Researcher: The target is a bacterial glutaredoxin: MAKVRMYCTRFCPYCIMAIRLLTKKGQEIEKIFVDDDPSLRDHMIEESQGRTTVPQIFIDEAHIGGYTDMVQLDHNDALDSLLTAEAAI

The starting nanobody, numbered sequentially, is: EVQLVESGGGLVQAGESLRLSCAASGSISSILIMGWYRQPPGKQREGVAAIFTDGRTVYAESVKGRFAISKANAKNTVYLQMNSLRPEDTAVYYCKVTLVYGVYWGQGTQVTVSS

The predicted pose of the binder on its target:
């Protein structure tokens, strides 16, 4: 299984939906809560190529983007390949 | 729009080697996965090998130890080194490239391994 990191806030609807999608696939998530933490939020922006919104999702340190980007990967049958290497073949 | 060009296929005898190349061009964002698939005569397309952004690789059991996948990031190119070829490796080989917003396939290159 891949290592998934996600910058999020506790009540963000897209964060909740992203967690639900990954959890449904059996994926564990390292959640980094940026609520009221300007230094963590700045770090998120730096890693996310300037993106300022949550969630920001990383799979094995590759920047995927937000919830809608991850949904597009899933619709293209590519998300499982990233989460489980054997699914890539 | 992304275009993939495979090369390096051909006819060889069992035990010989071939090296396939696949170069990606066009509107390329970050490539997440590059891979090789094959379609043997009369069979469905099957996965052969893939390489991830971080350099991790995965192989089908039937090719482990004989095939090696690699990439040249500066050229957006993936390679498949095929050693100790067997007649059952005969297939059309396709490259596949995965970006966040799209999955793209090459046109295929024929590999034929004679006894």

All structures and binding outcomes here come from computation, not experiment.

In the binder's CDR2, Arg56 forms a salt bridge with target Asp60. What does R56K do to the strength of the complex?

Modeller: It is predicted to strengthen it, and this variant becomes the reference. Lys56 keeps the bridge and adds contact with target Ala85, while binder Val100 gains target Asp69. The slimmer cation may fit more easily.

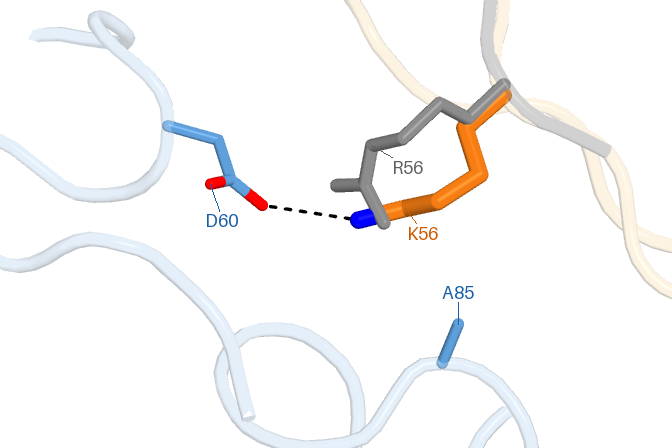
R56K beside target Asp60 and Ala85, with the old side chain gray, the new one orange and target residues blue. Throughout, dashed lines are the polar contacts of just the one model drawn; the description keeps to bonds found in a majority of the models.

Researcher: Leu32 in CDR1 rests against target Ile64, Leu73 and Leu82. Predict the consequence of L32V for engagement.

Modeller: Probably much weaker engagement. Val32 retains only Leu82, apparently being too short to span this hydrophobic patch.

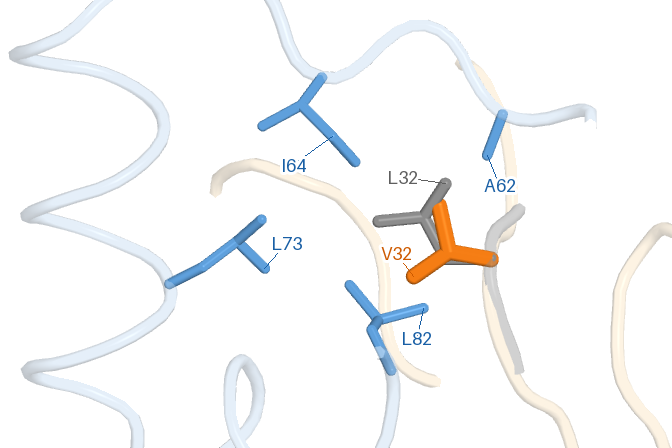
L32V with target Ile64, Leu73 and Leu82.

Researcher: Next come L32S, I33T, T53W and K56R. Beyond the Leu32 and Lys56 contacts, binder Ile33 lies against target Ser81 and Leu82, and Thr53 grazes target Ala62. Would these be worth keeping?

Modeller: No, predicted binding declines sharply, with no reliable placement. Making CDR1 polar could forfeit hydrophobic packing, but no substitution is isolated.

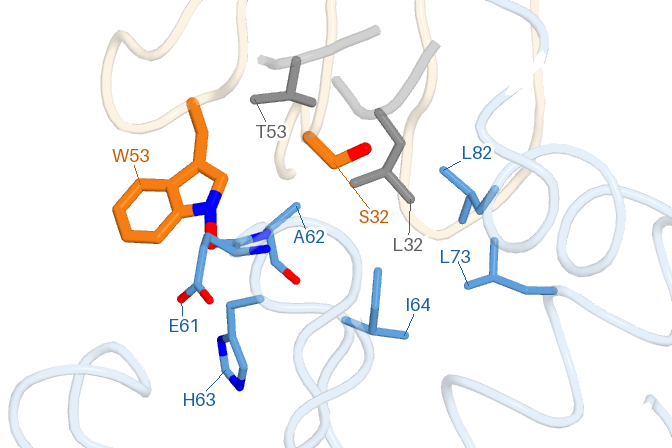
L32S and T53W near target Ala62, Ile64 and Leu82.

Researcher: Binder Phe52 covers target Leu82, Ala85 and Ala88; Val58 meets target Ala85, Glu86 and Ile89; Thr98 skims target Leu73 and Ala78. What do I33V, F52W, V58I and T98R do to the complex?

Modeller: They weaken it greatly in the model, leaving its geometry uncertain. Three side chains grow, so crowding is plausible.

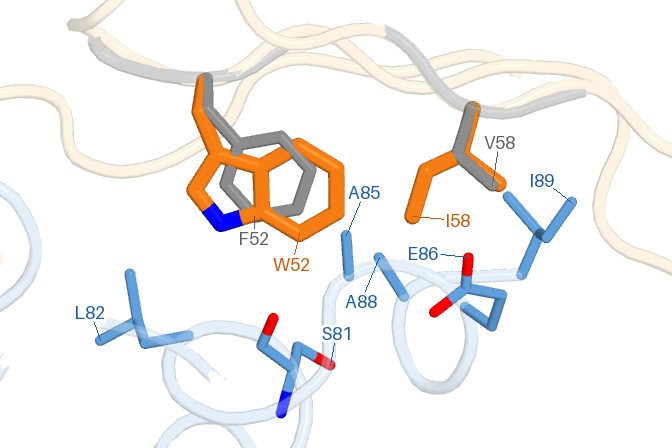
F52W and V58I overlaid on the reference pose, near target Leu82, Ala85 and Ile89.

Researcher: Binder Asp54 sits near the like-charged target Asp60. Predict the consequence of D54Y with I33M, K56L and V58W.

Modeller: Probably far weaker engagement, without a dependable pose. Leucine cannot form the salt bridge, and the added bulk may outweigh any relief from repulsion.

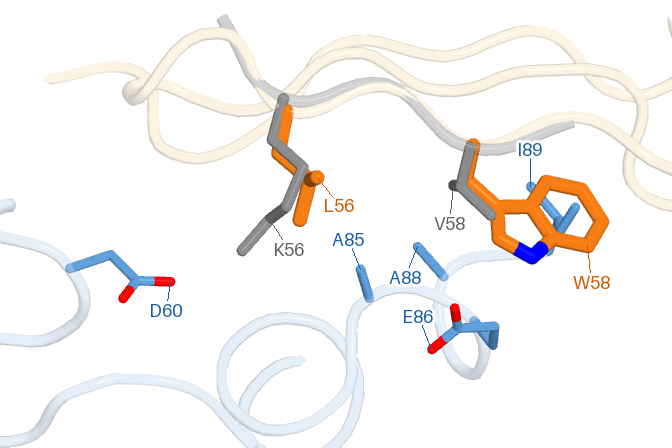
V58W and K56L overlaid on the reference pose, near target Asp60, Ala85 and Ile89.

Researcher: Val103 in CDR3 only brushes target Asn76. Would V103I be worth adopting alongside T53S, K56R and V58A?

Modeller: No, computed binding drops steeply. Ile103 settles against Asn76 and Ser53 still grazes Ala62, but Ala58 loses target Glu86 and Arg56 loses target Ala85. Those losses may dominate.

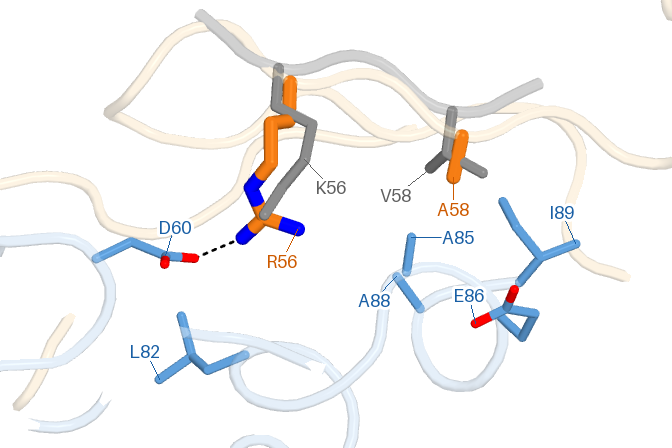
V58A and K56R with target Asp60, Ala85 and Glu86.

Researcher: Back at the binder's contacts around target Leu82, what do L32M and I33F do, together with K56R and T98V?

Modeller: They are predicted to weaken the complex substantially. On the target, Met32 trades Ile64 and Leu73 for Ala62, Phe33 trades Leu82 for Ala88, Arg56 keeps only its bridge, and Val98 skims Ala78. Hydrophobicity without the matching shape seems insufficient.

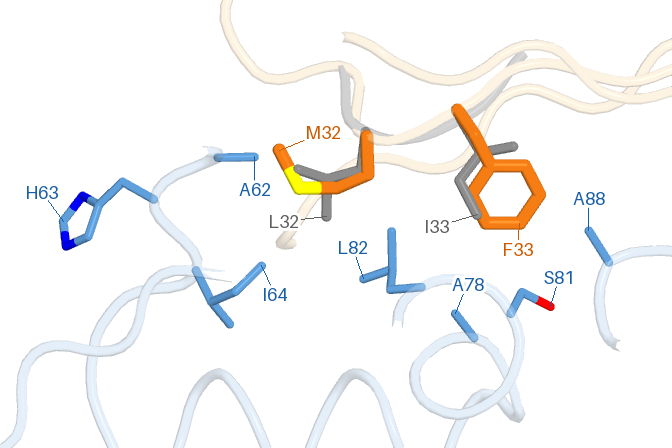
L32M and I33F near target Ala62, Ile64, Leu82 and Ala88.

Researcher: Binder Val58 touches the target's final helix, while Thr98 makes little contact. Predict the consequence of V58A with T98V.

Modeller: Probably weaker engagement. Val98 remains marginal and Ala58 loses target Glu86, suggesting reduced packing.

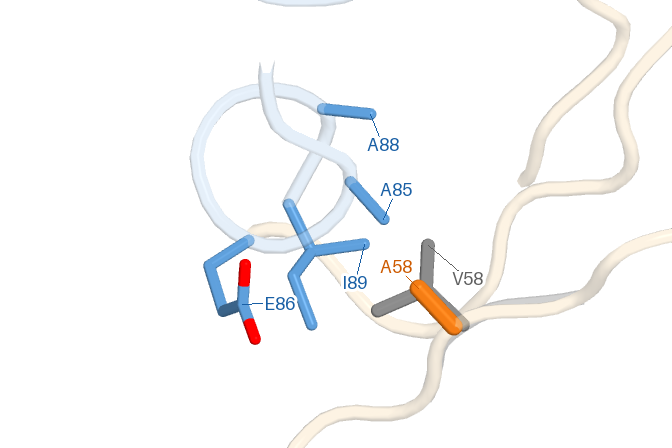
V58A with target Ala85, Glu86 and Ile89.

Researcher: Binder Phe52 and Val58 both lean on target Ala85. Would F52L plus V58A be worth keeping?

Modeller: No, predicted binding falls heavily, and the binder finds no convincing position. Shrinking both may leave too little support here.

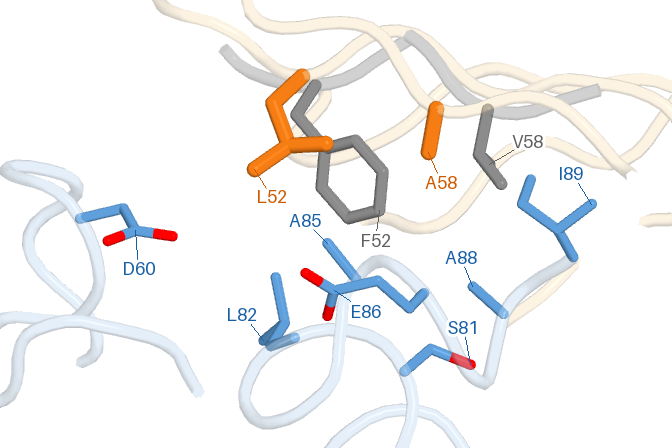
F52L and V58A near target Leu82, Ala85 and Ala88.

Researcher: Binder Asp54 faces target Asp60, and Tyr101 in CDR3 makes a backbone hydrogen bond to target Gln72. What do D54S and Y101R do to the complex?

Modeller: They strengthen it in the prediction, giving a new reference. Ser54 lightly touches Asp60, Arg101 preserves the backbone bond, and binder Phe52 gains target Ser81. Removing repulsion is a likely benefit, though arginine may contribute.

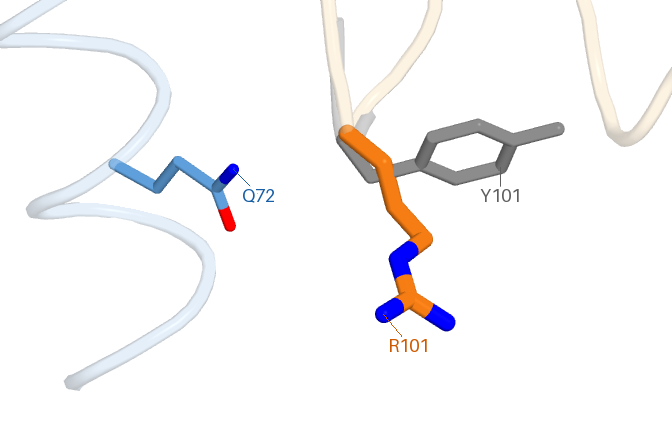
Y101R with target Gln72.

Researcher: Binder Thr53 now rests on target Ala62, and Val58 on target Ala85 and Ile89. Predict the consequence of T53S and V58A.

Modeller: Probably weaker engagement. Ser53 scarcely reaches Ala62 and Ala58 loses Ile89, so both trims appear to cost packing.

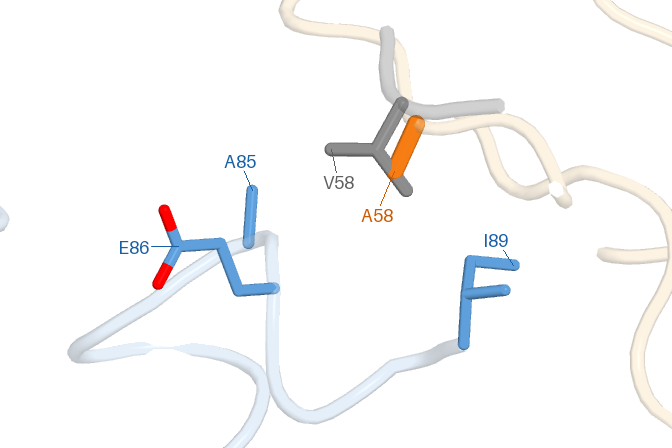
V58A with target Ala85, Glu86 and Ile89.

Researcher: Binder Phe52 spans target Ser81, Leu82, Ala85 and Ala88, and Val103 brushes target Asn76. Would F52L, T53S, V58A and V103I together be worth keeping?

Modeller: Yes, predicted binding improves, and this becomes the reference. Leu52 holds Leu82 and Ala85, Ala58 meets Ala85 and Glu86, and Ile103 presses against Asn76. Ser53 grazes Ala62, and Ser54 closes on Asp60, although Lys56 leaves Ala85. Against the previous variant, the gain comes from F52L, V103I or both. F52L with V58A fared badly earlier, so context evidently matters.

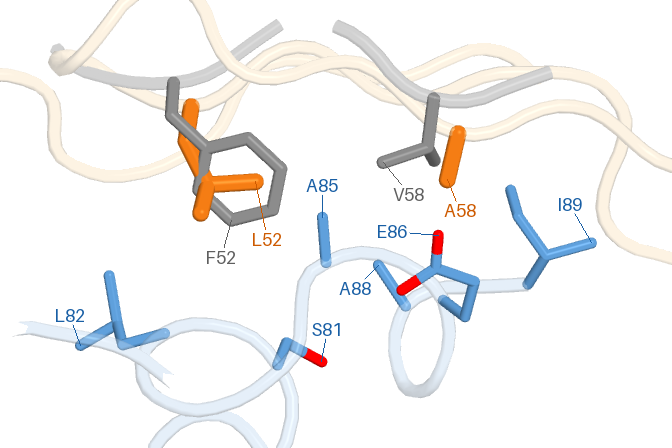
F52L and V58A with target Leu82, Ala85 and Glu86.

Researcher: With binder Ser54 now against target Asp60, what does S54D do to the complex?

Modeller: It weakens it severely in the model, and no trustworthy pose remains. Two carboxylates this close probably repel, which supports a role for D54S in the earlier gain.

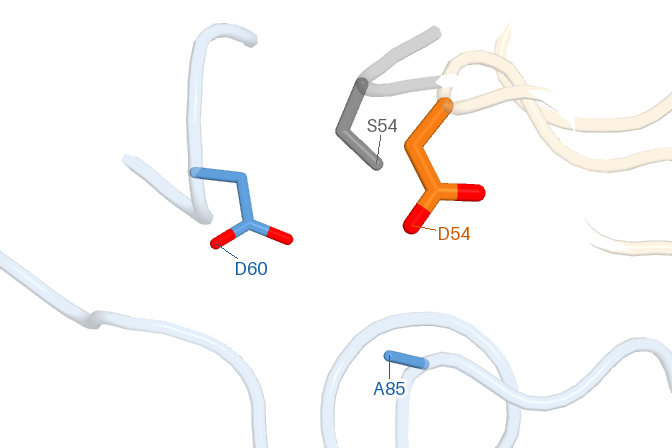
S54D near target Asp60 and Ala85.

Researcher: Binder Tyr59 hardly reaches target Ile89. Predict the consequence of Y59F.

Modeller: Probably no real change in engagement, so the reference stands. Phe59 is equally peripheral, and the hydroxyl appears dispensable.

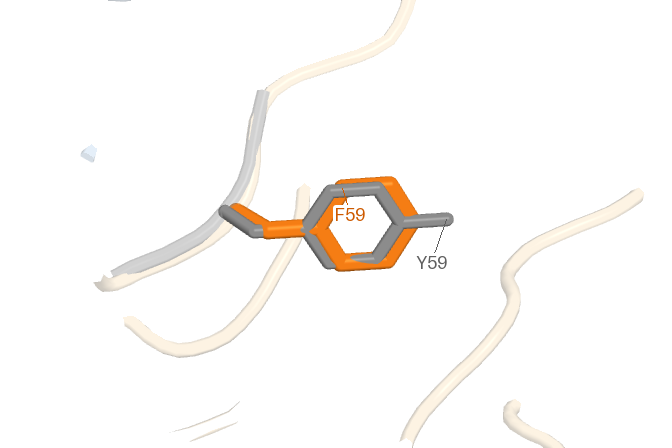
Close-up of Y59F, with no target residue near enough to draw.

Researcher: Binder Leu52 sits on target Leu82 and Ala85, while Ser54 and Lys56 meet target Asp60. Would L52F, S54R, K56Y and Y59K be worth keeping?

Modeller: No, computed binding declines sharply. Arg54 takes over the salt bridge and Tyr56 touches Ala85, but Phe52 exchanges Leu82 for Ser81 and Ala88, and Ala58 loses Glu86. Lys59 stays peripheral. The bulkier loop may seat poorly despite its bridge.

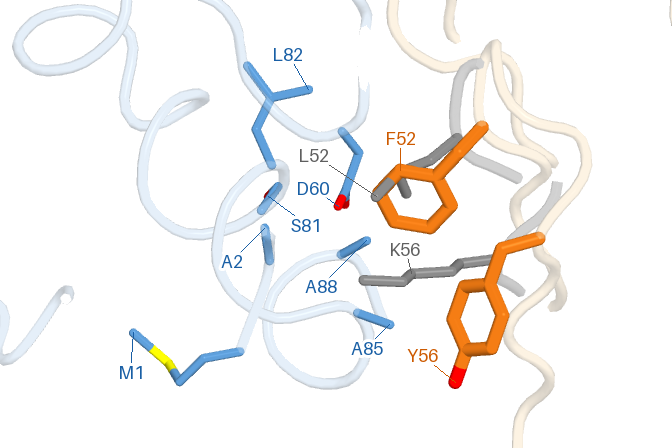
L52F and K56Y with target Asp60, Leu82 and Ala85.

Researcher: Returning to binder Tyr59 on the fringe of target Ile89, what does Y59I do?

Modeller: Nothing notable is predicted, and Tyr59 stays. Ile59 remains marginal, though binder Ala58 gains Ile89. The ring seems unnecessary.

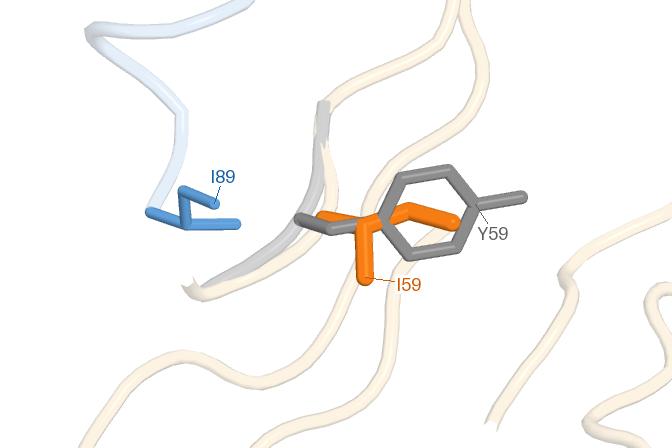
Y59I with target Ile89.

Researcher: Leu99 in CDR3 just skims target Leu73. Predict the consequence of L99W.

Modeller: Probably weaker engagement. Trp99 makes no closer contact, and binder Leu52 loses target Leu82. The large ring may shift the binder indirectly.

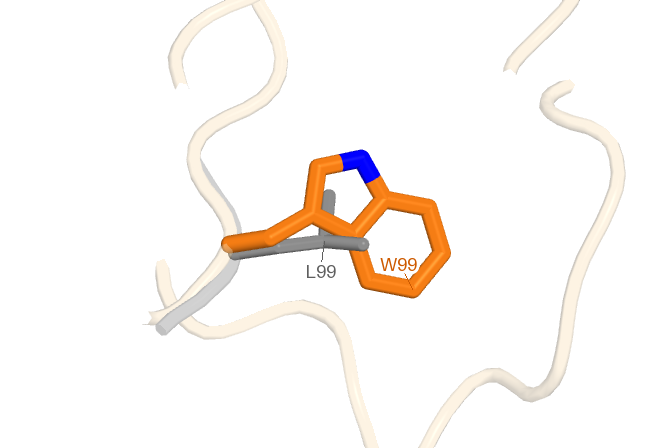
Close-up of L99W, with no target residue near enough to draw.

Researcher: Binder Leu32 fills the hydrophobic patch and Lys56 bridges to target Asp60. Would L32M and K56Y be worth adopting, with Y59L and L99I at the edges?

Modeller: No, predicted binding drops greatly, with no settled pose. Losing the bridge while reshaping position 32 is a plausible cause, though the effects are inseparable.

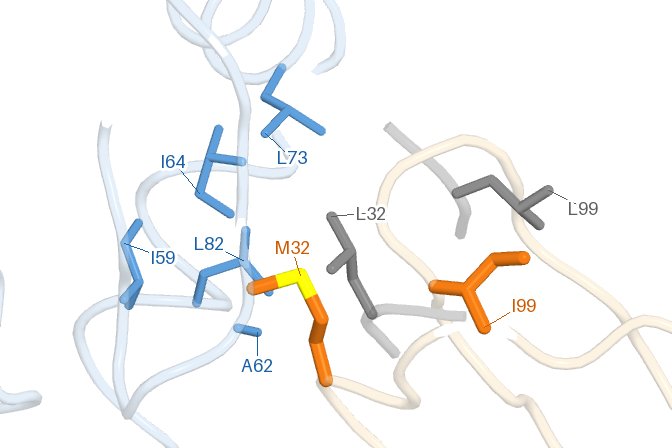
L32M and L99I near target Ile64, Leu73 and Leu82.

Researcher: Binder Arg101 holds the backbone bond to target Gln72. What does R101G do, combined with L52F, S54A and Y59L?

Modeller: The complex is predicted to weaken considerably. Phe52 adds target Ser81 and Ala88, but Gly101 loses the bond, Ala54 eases away from Asp60, and Ala58 loses Glu86. Leu59 stays marginal. Glycine's flexibility may loosen CDR3.

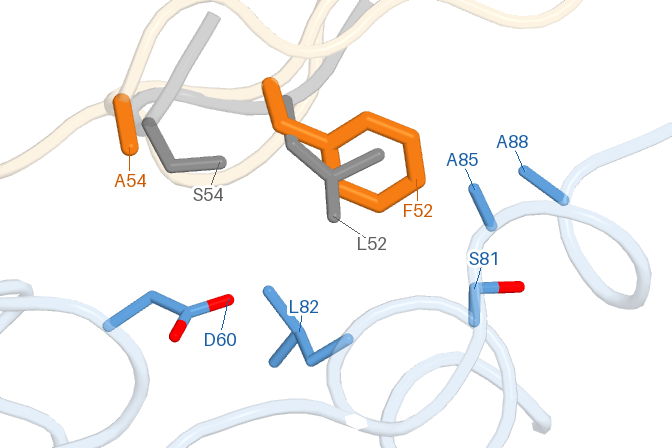
L52F and S54A with target Asp60, Leu82 and Ala88.

Researcher: Which design is best overall, and what does this target want?

Modeller: The best carries F52L, T53S, D54S, R56K, V58A, Y101R and V103I: EVQLVESGGGLVQAGESLRLSCAASGSISSILIMGWYRQPPGKQREGVAAILSSGKTAYAESVKGRFAISKANAKNTVYLQMNSLRPEDTAVYYCKVTLVRGIYWGQGTQVTVSS

Its interface is modelled confidently, and its predicted binding is far better than the starting design's.

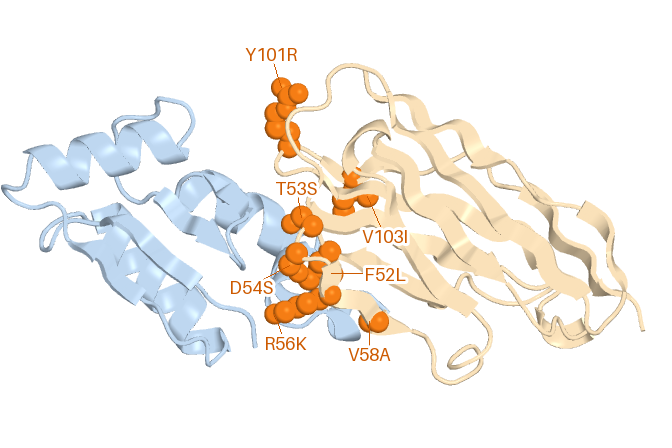
The final complex, with the target pale blue, the binder pale orange and side chains that differ from the start as orange spheres.

The predictions favor leucine at binder position 32, spanning target Ile64, Leu73 and Leu82, with Ile33 beside it. Near target Asp60, they favor lysine at 56 and a small, neutral serine at 54. Leu52 and Ala58 suit the target's final helix, but their support comes only in combination with Ser53 and Ile103, the latter against target Asn76.

The favored design also retains backbone hydrogen bonds from binder Tyr37 to target Ala88 and from Arg101 to target Gln72, plus Val100 against target Ile64 and Asp69. Position 59 tolerates phenylalanine or isoleucine. The predictions argue against shortening Leu32, an acid at 54 and tryptophan at 99 and, less certainly, against several bulky CDR2 substitutions at once or glycine at 101.